# Substitutions in a minibinder against a beta/gamma crystallin

The target is a beta/gamma crystallin from Pseudonocardiaceae.

Target sequence: MSFLPKKFAVAAAGAAVLAAVAAAQPAAAATPQMVFYTGAFLTGSKTVADLDTSGQCQNLDPVAWSAHNPSSEKVEVFYKADCAPGLPGIPNDDRRVTMLAGYYESFRLPALSYRVVD

Starting binder: QEESILAKLFKKNPKLKKKFEALMKKIEEEEEDGEEEFSFDEEELEEELSNEDQSLFKFLEKKFDYIEEDLKNNKDEVKLYAEKVKAAANKLLQ

A model of the two together, with the target as the first chain:
């Protein structure tokens, strides 16, 4: 009849009741996240990165060669630490990668930092 | 097991896997030979993809165009990138 009990009352199955209560516990508001990968094309080891919606720069360790932004946040990804724009070794360069919600990217250079932008 | 998200897509879409293989062979040979005569027809594949798989498909489609251009224009300056792409291809295509 019911999925939990076999054929008798489940009053003695307090563990089943506790499991059901635990499963019904509401999810807390989660910090938005995105995923960075050490290899190109979403291969290699994952880093699940918490996104700071205040826009604080966050440095990557290890560096990333691809990423997936499953969050609703817009993220800028940089080829230098501390969200410094531009390519290494090129002065006055403003390049960075903008990853919109749901985007995937495989970087041409190792990514070193990221931040949420509005 | 840590199966790549793209490896899962290739299992669902053998035509997409074959196009990726062809592109990686061009990259390994580092030659201009073997132009693609036929553009990848995405409409036929997208009809049966989930929303997440459609996003992955669009990502790959965009990268197919950029990979060829990147390697042609930057072969000597992006050796580390080419090694990363090759390592990824080996993992995705086994």
């Amino acid at each position: 009849m019911s999925f939990l009990p076999k054929k008798f009352a489940v009053a003695a199955a307090g563990a089943a009741v506790l499991a059901a209560v635990a499963a019904a516990q509401p999810a807390a508001a989660a910090t938005p996240q995105m995923v960075f990968y050490t290899g190109a094309f979403l291969t290699g080891s994952k880093t699940v990165a918490d996104l700071d919606t205040s826009g604080q720069c966050q440095n990557l360790d290890p560096v990333a060669w691809s990423a997936h932004n499953p969050s609703s946040e817009k993220v800028e990804v940089f080829y230098k630490a501390d969200c410094a724009p531009g390519l290494p070794g090129i002065p006055n360069d403003d390049r960075r990668v903008t990853m919109l919600a749901g985007y995937y990217e495989s970087f041409r250079l190792p990514a070193l930092s990221y931040r949420v932008v509005d | 097991q840590e199966e790549s998200i793209l490896a899962k897509l290739f299992k669902k879409n053998p035509k997409l896997k074959k196009k990726f293989e062809a592109l990686m062979k061009k990259i390994e040979e580092e030659e201009e030979d073997g132009e693609e005569e036929f553009s990848f027809d995405e409409e036929e594949l997208e009809e049966e993809l989930s929303n997440e798989d459609q996003s992955l498909f669009k990502f790959l489609e965009k990268k197919f165009d950029y990979i060829e251009e990147d390697l042609k224009n930057n072969k000597d300056e992006v050796k580390l990138y080419a090694e990363k792409v090759k390592a990824a291809a080996n993992k995705l295509l086994q």

All structures and binding effects described here are predicted by computation rather than measured in a laboratory.

## Leu56→Phe, Asp70→Gln and Lys84→Glu

This mutant is predicted to bind far worse than its parent, the starting binder. In the parent, Leu56 rests on target Tyr104, Asp70 forms a salt bridge with target Arg108, and Lys84 lies against target Trp65. Neutral glutamine cannot keep that bridge, which may contribute, but the mutant cannot be placed reliably on the target.

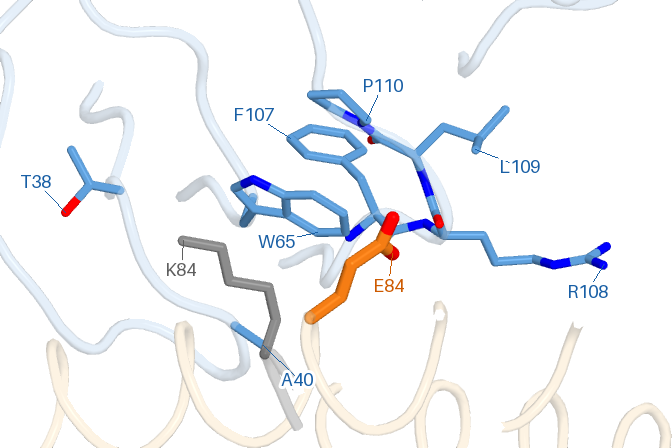
Lys84→Glu overlaid on the parent's pose, with the old side chain gray, the new one orange, and target residues including Trp65 blue. Each close-up shows one of several predicted models, with close polar atoms joined by dashes; some don't hold up in repeat predictions, and the text doesn't count them.

## Ile5→Phe, Asp70→Asn and Tyr81→Met

Predicted binding is greatly reduced. The parent's Ile5 touches target Leu42, while Tyr81 sits against target Trp65, Phe107 and Arg108. The new contacts are uncertain, but losing both an aromatic ring and Asp70's charge plausibly loosens the hold around that arginine.

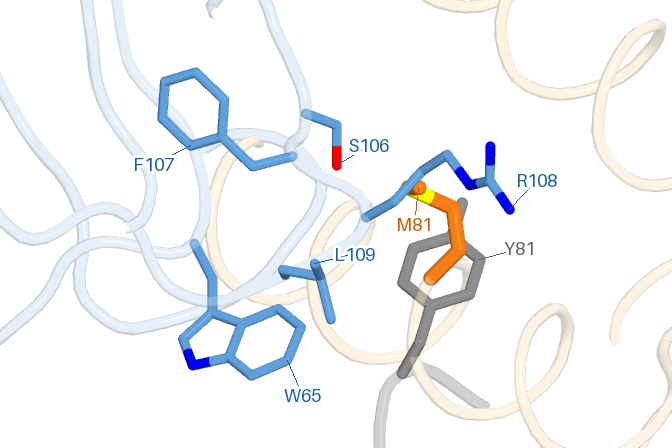
Tyr81→Met overlaid on the parent's pose, near target Trp65, Phe107 and Arg108.

## Leu56→Phe, Lys63→Asn and Leu80→His

The mutant is expected to be a much weaker binder. In the parent, Lys63 touches target Phe41, pairs with target Glu105 and hydrogen-bonds to the backbone of target Ser106; Leu80 meets target Trp65. Short, neutral asparagine probably cannot replace the lysine, although its effect is not isolated and no dependable complex emerges.

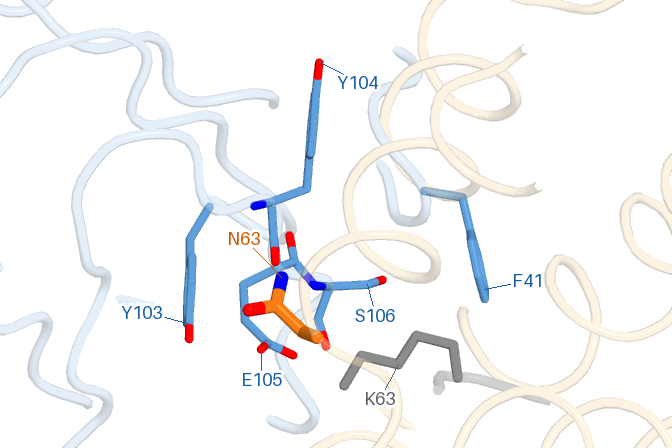
Lys63→Asn overlaid on the parent's pose, near target Phe41, Glu105 and Ser106.

## Phe59→Met

This single substitution reduces predicted binding. From the binder's third helix, Phe59 spans target Phe41, Leu42, Tyr104, Glu105 and Ser106. Methionine's placement is uncertain, but the result suggests that a flexible hydrophobic chain covers this patch less well than a flat ring.

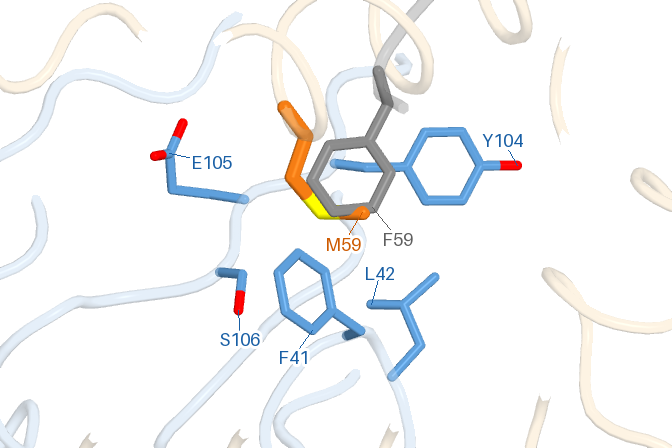
Phe59→Met beside target Phe41, Leu42 and Tyr104.

## Phe59→Met, Asn74→Asp and Leu80→Glu

Predicted binding is sharply reduced. The parent's loop residue Asn74 only grazes target Arg108, whereas Leu80 offers a nonpolar surface to target Trp65. The loss exceeds that from Phe59→Met alone, implicating one or both new carboxylates, though their positions are unresolved.

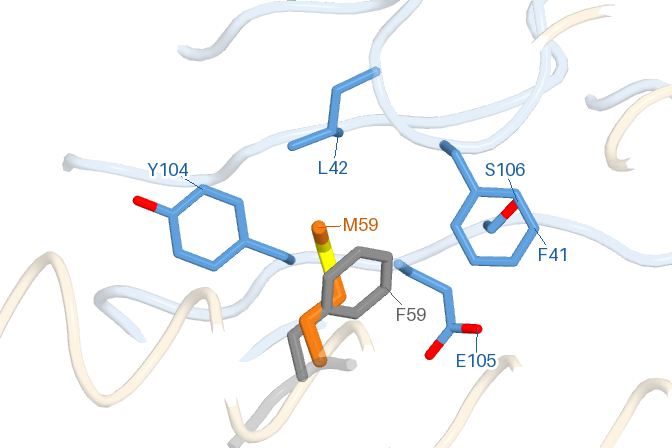
Phe59→Met overlaid on the parent's pose, near target Phe41 and Tyr104.

## Leu80→Phe and Val85→Ser

This mutant is predicted to bind much worse. Both positions lie in the binder's fourth helix, where Val85 touches target Phe41. Serine may leave that ring poorly covered, or phenylalanine may crowd target Trp65; without a trustworthy complex, both remain possible.

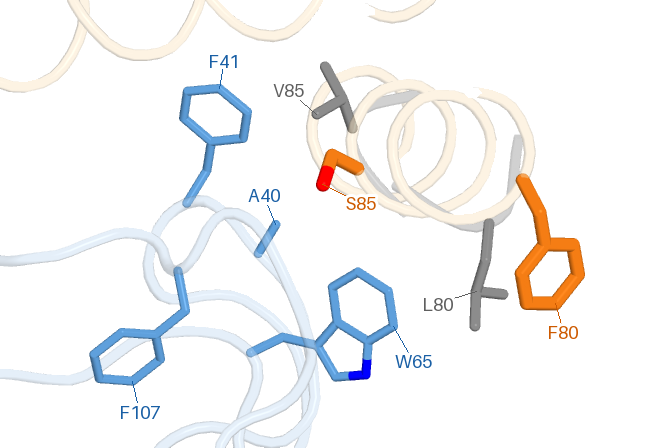
Val85→Ser and Leu80→Phe near target Phe41 and Trp65.

## Ile5→Leu, Lys63→Thr and Leu80→Ala

A weaker binder is expected. Threonine cannot reproduce Lys63's salt bridge to target Glu105, and alanine offers target Trp65 less surface than leucine. Either could matter, as could the altered branching beside target Leu42, but the new contacts are undetermined.

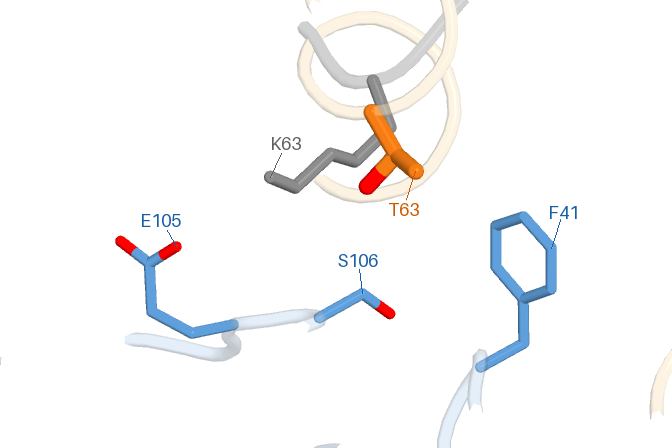
Lys63→Thr beside target Phe41, Glu105 and Ser106.

## Phe59→Tyr and Leu60→Phe

Together these greatly reduce predicted binding. Both parent residues touch target Phe41. An added hydroxyl and a bulkier neighbor may overfill this hydrophobic contact, although the mutant's binding geometry is too uncertain to show it.

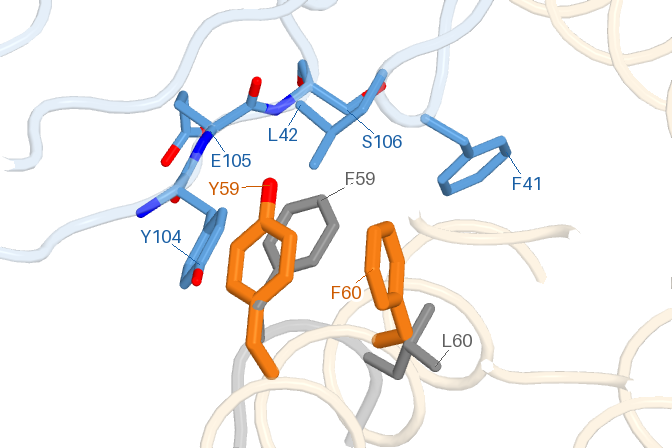
Phe59→Tyr and Leu60→Phe near target Phe41, Leu42 and Tyr104.

## Ile5→Leu and Phe59→Met

The mutant is predicted to bind worse. Both original side chains meet target Leu42, and neither replacement can be located with confidence. The outcome resembles that of Phe59→Met alone, so leucine at binder position 5 offers no evident rescue.

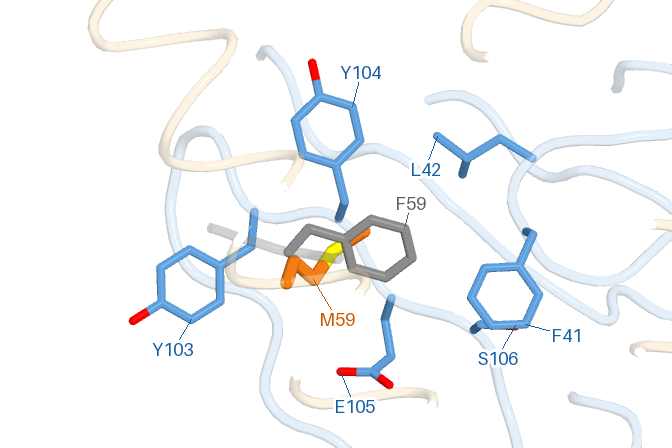
Phe59→Met overlaid on the parent's pose, near target Phe41, Leu42 and Tyr104.

## Ser4→Met and Ala88→Leu

Predicted binding is strongly reduced. The parent's Ser4 only brushes the target, but Ala88 nestles against target Ala40, Phe41 and Thr43. Leucine may be too large for that space, a tentative reading because the substitutions come together and yield no reliable complex.

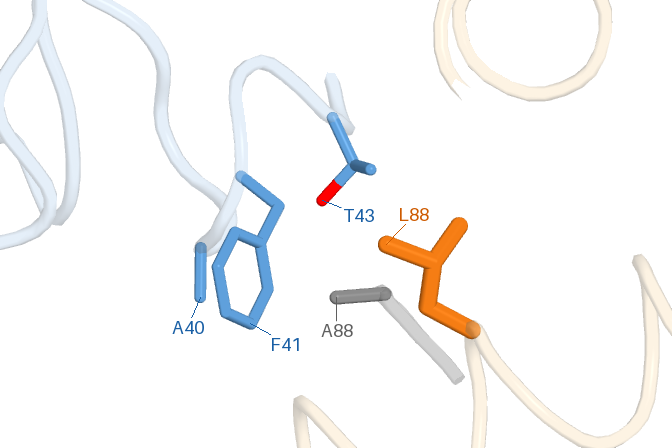
Ala88→Leu beside target Ala40, Phe41 and Thr43.

## Lys84→Gln

Predicted binding is essentially unchanged. Glutamine lies against target Trp65 as lysine does, suggesting that this contact needs no positive charge. The starting binder remains the parent.

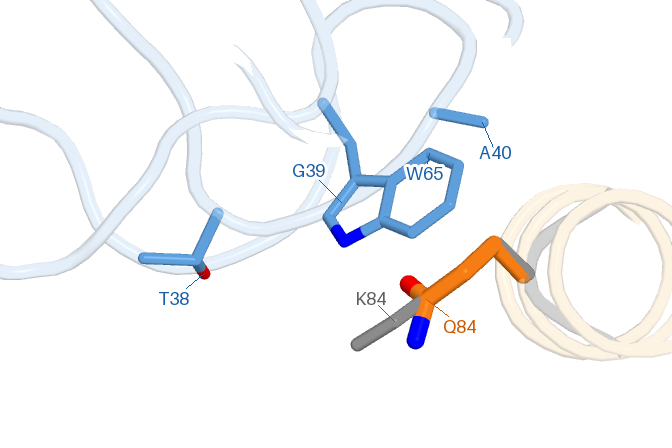
Lys84→Gln beside target Trp65 and Ala40.

## Leu56→Ile, Leu60→Phe and Lys91→Pro

This mutant is expected to be a weaker binder. In the parent, Leu56 meets target Tyr104, Leu60 meets target Phe41, and Lys91 only skims target Thr43 and Gly44. Reshaping the two leucines may spoil their fit against the aromatic rings, while proline, which lacks a backbone amide hydrogen, may disturb the end of the binder's fourth helix. The modelled complex is too uncertain to separate these possibilities.

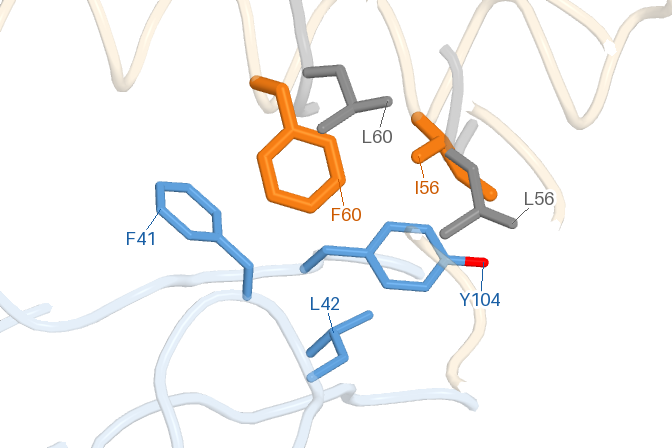
Leu60→Phe and Leu56→Ile near target Phe41, Leu42 and Tyr104.

## Ile5→Pro

This mutant is predicted to bind better. Proline keeps the contact with target Leu42 and adds one with target Tyr37. Its rigid ring is often tolerated at the beginning of a helix, as here in the binder's first, and may present a compact surface to both residues. The mutant becomes the parent.

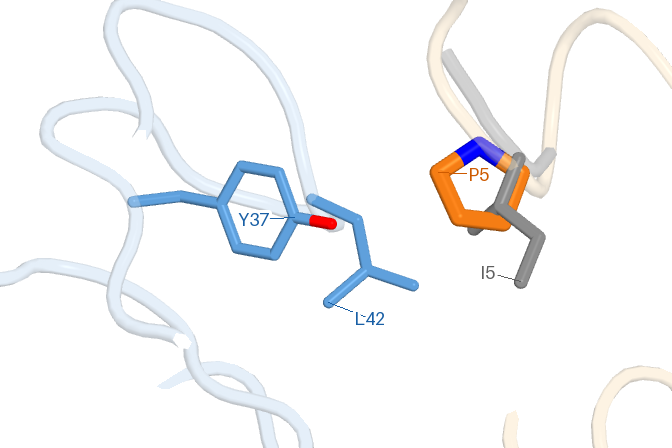
Ile5→Pro beside target Tyr37 and Leu42, with the old binder overlaid on the new pose.

## Leu6→Glu, Phe20→Met and Lys84→Glu

Relative to the new parent, predicted binding is greatly reduced. The parent's Leu6 rests on target Phe41 and its Lys84 on target Trp65, while Phe20, in the binder's second helix, makes no consistent target contact. The mutant's own contacts cannot be established. Still, burying a carboxylate against an aromatic ring is generally costly, so either glutamate could contribute to the loss.

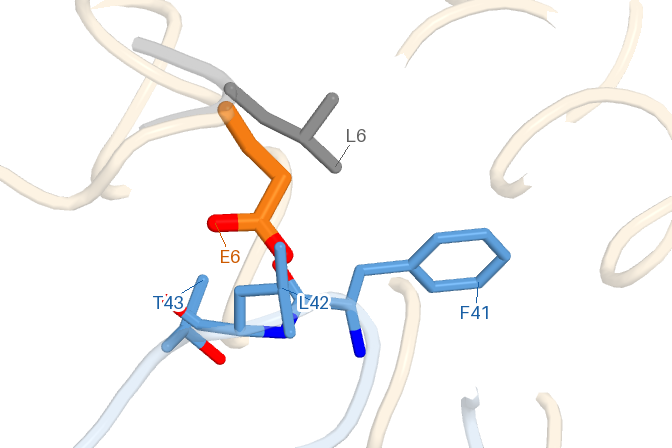
Leu6→Glu overlaid on the parent's pose, near target Phe41, Leu42 and Thr43.

## Glu52→Tyr, Lys84→Leu and Ala88→Ser

The mutant is predicted to bind far worse. The parent's Glu52, in the third helix, does not steadily engage the target, whereas the other two positions do. Serine may put an unpaired hydroxyl into the snug space beside target Ala40, Phe41 and Thr43, and branched leucine may fit target Trp65 less easily than lysine or glutamine. No reliable placement is available to test either idea.

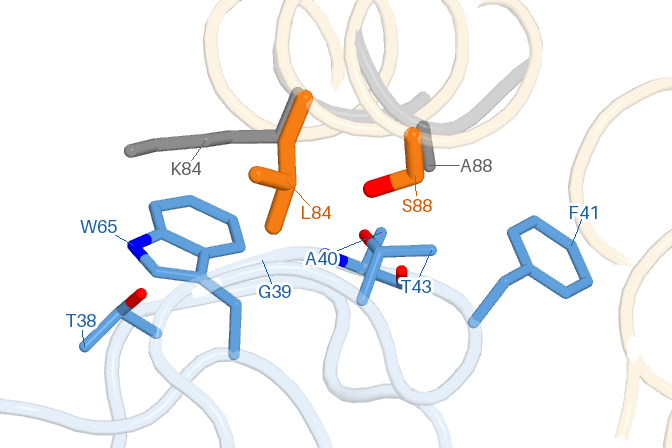
Ala88→Ser and Lys84→Leu overlaid on the parent's pose, near target Ala40, Phe41, Thr43 and Trp65.

## Lys84→Gln and Val85→Phe

Predicted binding is improved. Gln84 keeps the contact with target Trp65. Where valine touches only target Phe41, the larger Phe85 also reaches target Ala40 and Ser106. Because Lys84→Gln alone makes little difference in the starting binder, the new ring is the likelier source of the gain, although it is not tested separately.

Contacts shift elsewhere too. Binder Met24 now meets target Phe41, and target Arg108 gains a hydrogen bond from binder Tyr66 and a salt bridge from binder Glu77. Meanwhile, binder Phe59, Ile67 and Asp70 lose their close packing against target Leu42, Phe41 and Arg108, respectively. Both substitutions join Pro5 in the parent.

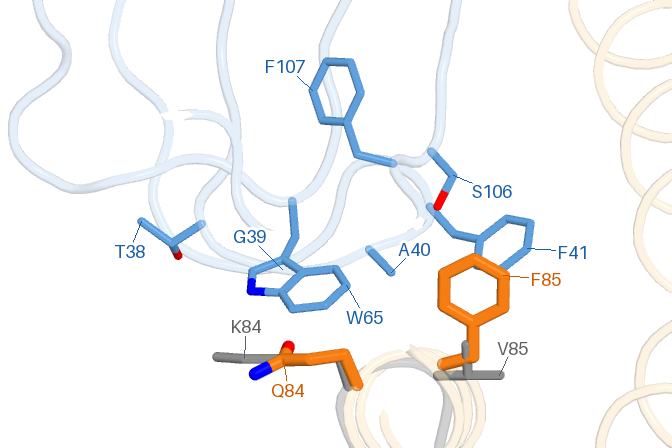
Val85→Phe and Lys84→Gln beside target Ala40, Phe41, Trp65 and Ser106.

## Ser55→Asn, Ile67→Thr and Lys91→Glu

A much weaker binder is expected. The parent's Ser55, in the third helix, lies against target Tyr104, where asparagine might be cramped. Binder Ile67 now only grazes target Phe41, and Lys91 makes glancing contact with target Thr43 and Gly44. These modest contacts do not readily explain so large a loss, and the mutant's position on the target is unresolved.

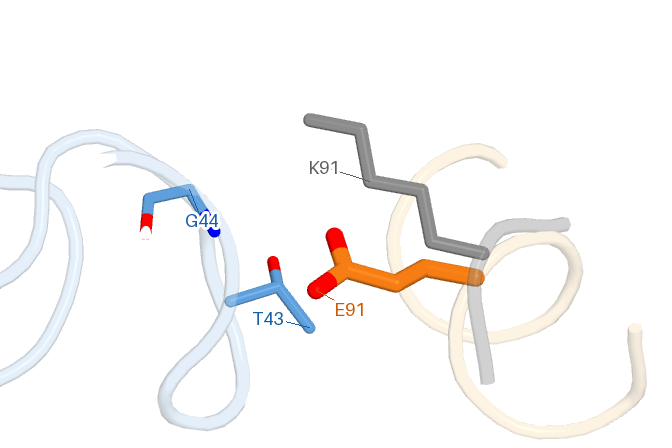
Lys91→Glu overlaid on the parent's pose, near target Thr43 and Gly44.

## Phe64→Lys, Tyr66→Glu and Lys91→Glu

This mutant is expected to be a stronger binder. Glu91 settles against target Thr43, which lysine hardly reaches. Binder position 64, in the third helix, has no consistent target contact before or after. Tyr66→Glu gives up a hydrogen bond and packing with target Arg108, and it brings a negative charge close to target Glu105. That exchange looks unfavorable, so the contacts do not fully explain the gain, and no single substitution can take the credit. All three are carried forward.

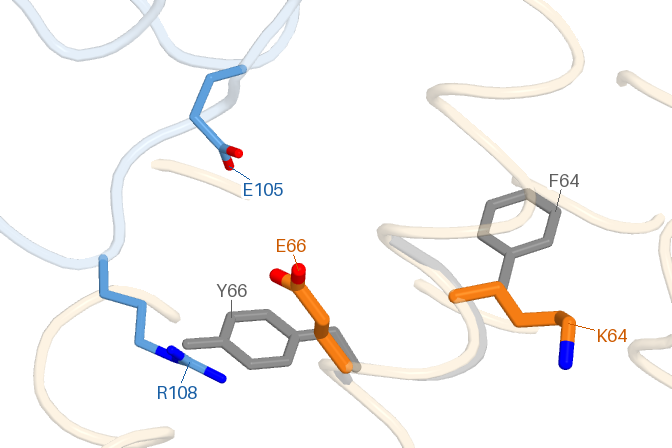
Tyr66→Glu and Phe64→Lys, shown with target Glu105 and Arg108.

## The resulting binder

The best design carries Ile5→Pro, Phe64→Lys, Tyr66→Glu, Lys84→Gln, Val85→Phe and Lys91→Glu. It is predicted to bind far better than the starting binder, and its interface is modelled with confidence.

Final binder: QEESPLAKLFKKNPKLKKKFEALMKKIEEEEEDGEEEFSFDEEELEEELSNEDQSLFKFLEKKKDEIEEDLKNNKDEVKLYAEQFKAAANELLQ

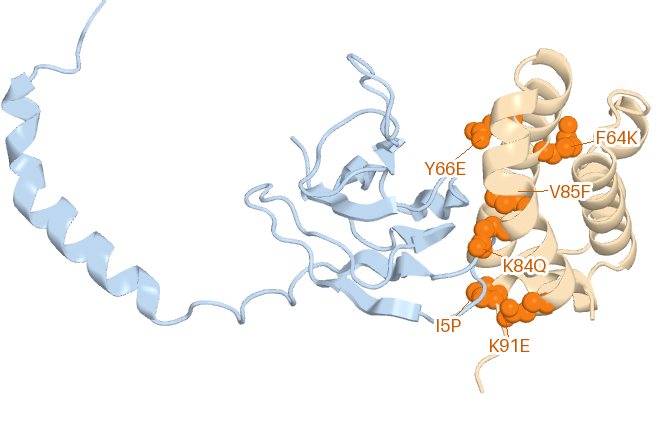
The whole final complex, with the target pale blue, the binder pale orange, and side chains that differ from the start as orange spheres.

## What this target wants from a binder

The predictions favor a hydrophobic enclosure around target Phe41, supplied in the final binder by Leu6, Phe20, Met24, Phe59, Leu60, Phe85 and Ala88. Shape appears to matter: phenylalanine is preferred to methionine at binder position 59, and the combined mutants point, less firmly, to phenylalanine at 85, leucine at 60 and a small nonpolar residue at 88. Nearby, proline is preferred to isoleucine at binder position 5.

Around this center, the favored design pairs complementary charges. Binder Lys63 bridges to target Glu105 and hydrogen-bonds to the backbone of target Ser106. Binder Asp70 and Glu77 engage target Arg108, and Glu77 also reaches target Arg95. Binder Leu56 covers target Tyr104, binder Tyr81 and Gln84 cover target Trp65, and binder Glu91 and Leu92 meet target Thr43.

The predictions disfavor mutants that remove the charge at binder position 63 or 70, add bulk at 60 or 88, or place glutamate at 6, 80 or 84, beside the target's nonpolar side chains. Each of these cautions rests on substitutions made in combination, so their individual costs remain uncertain.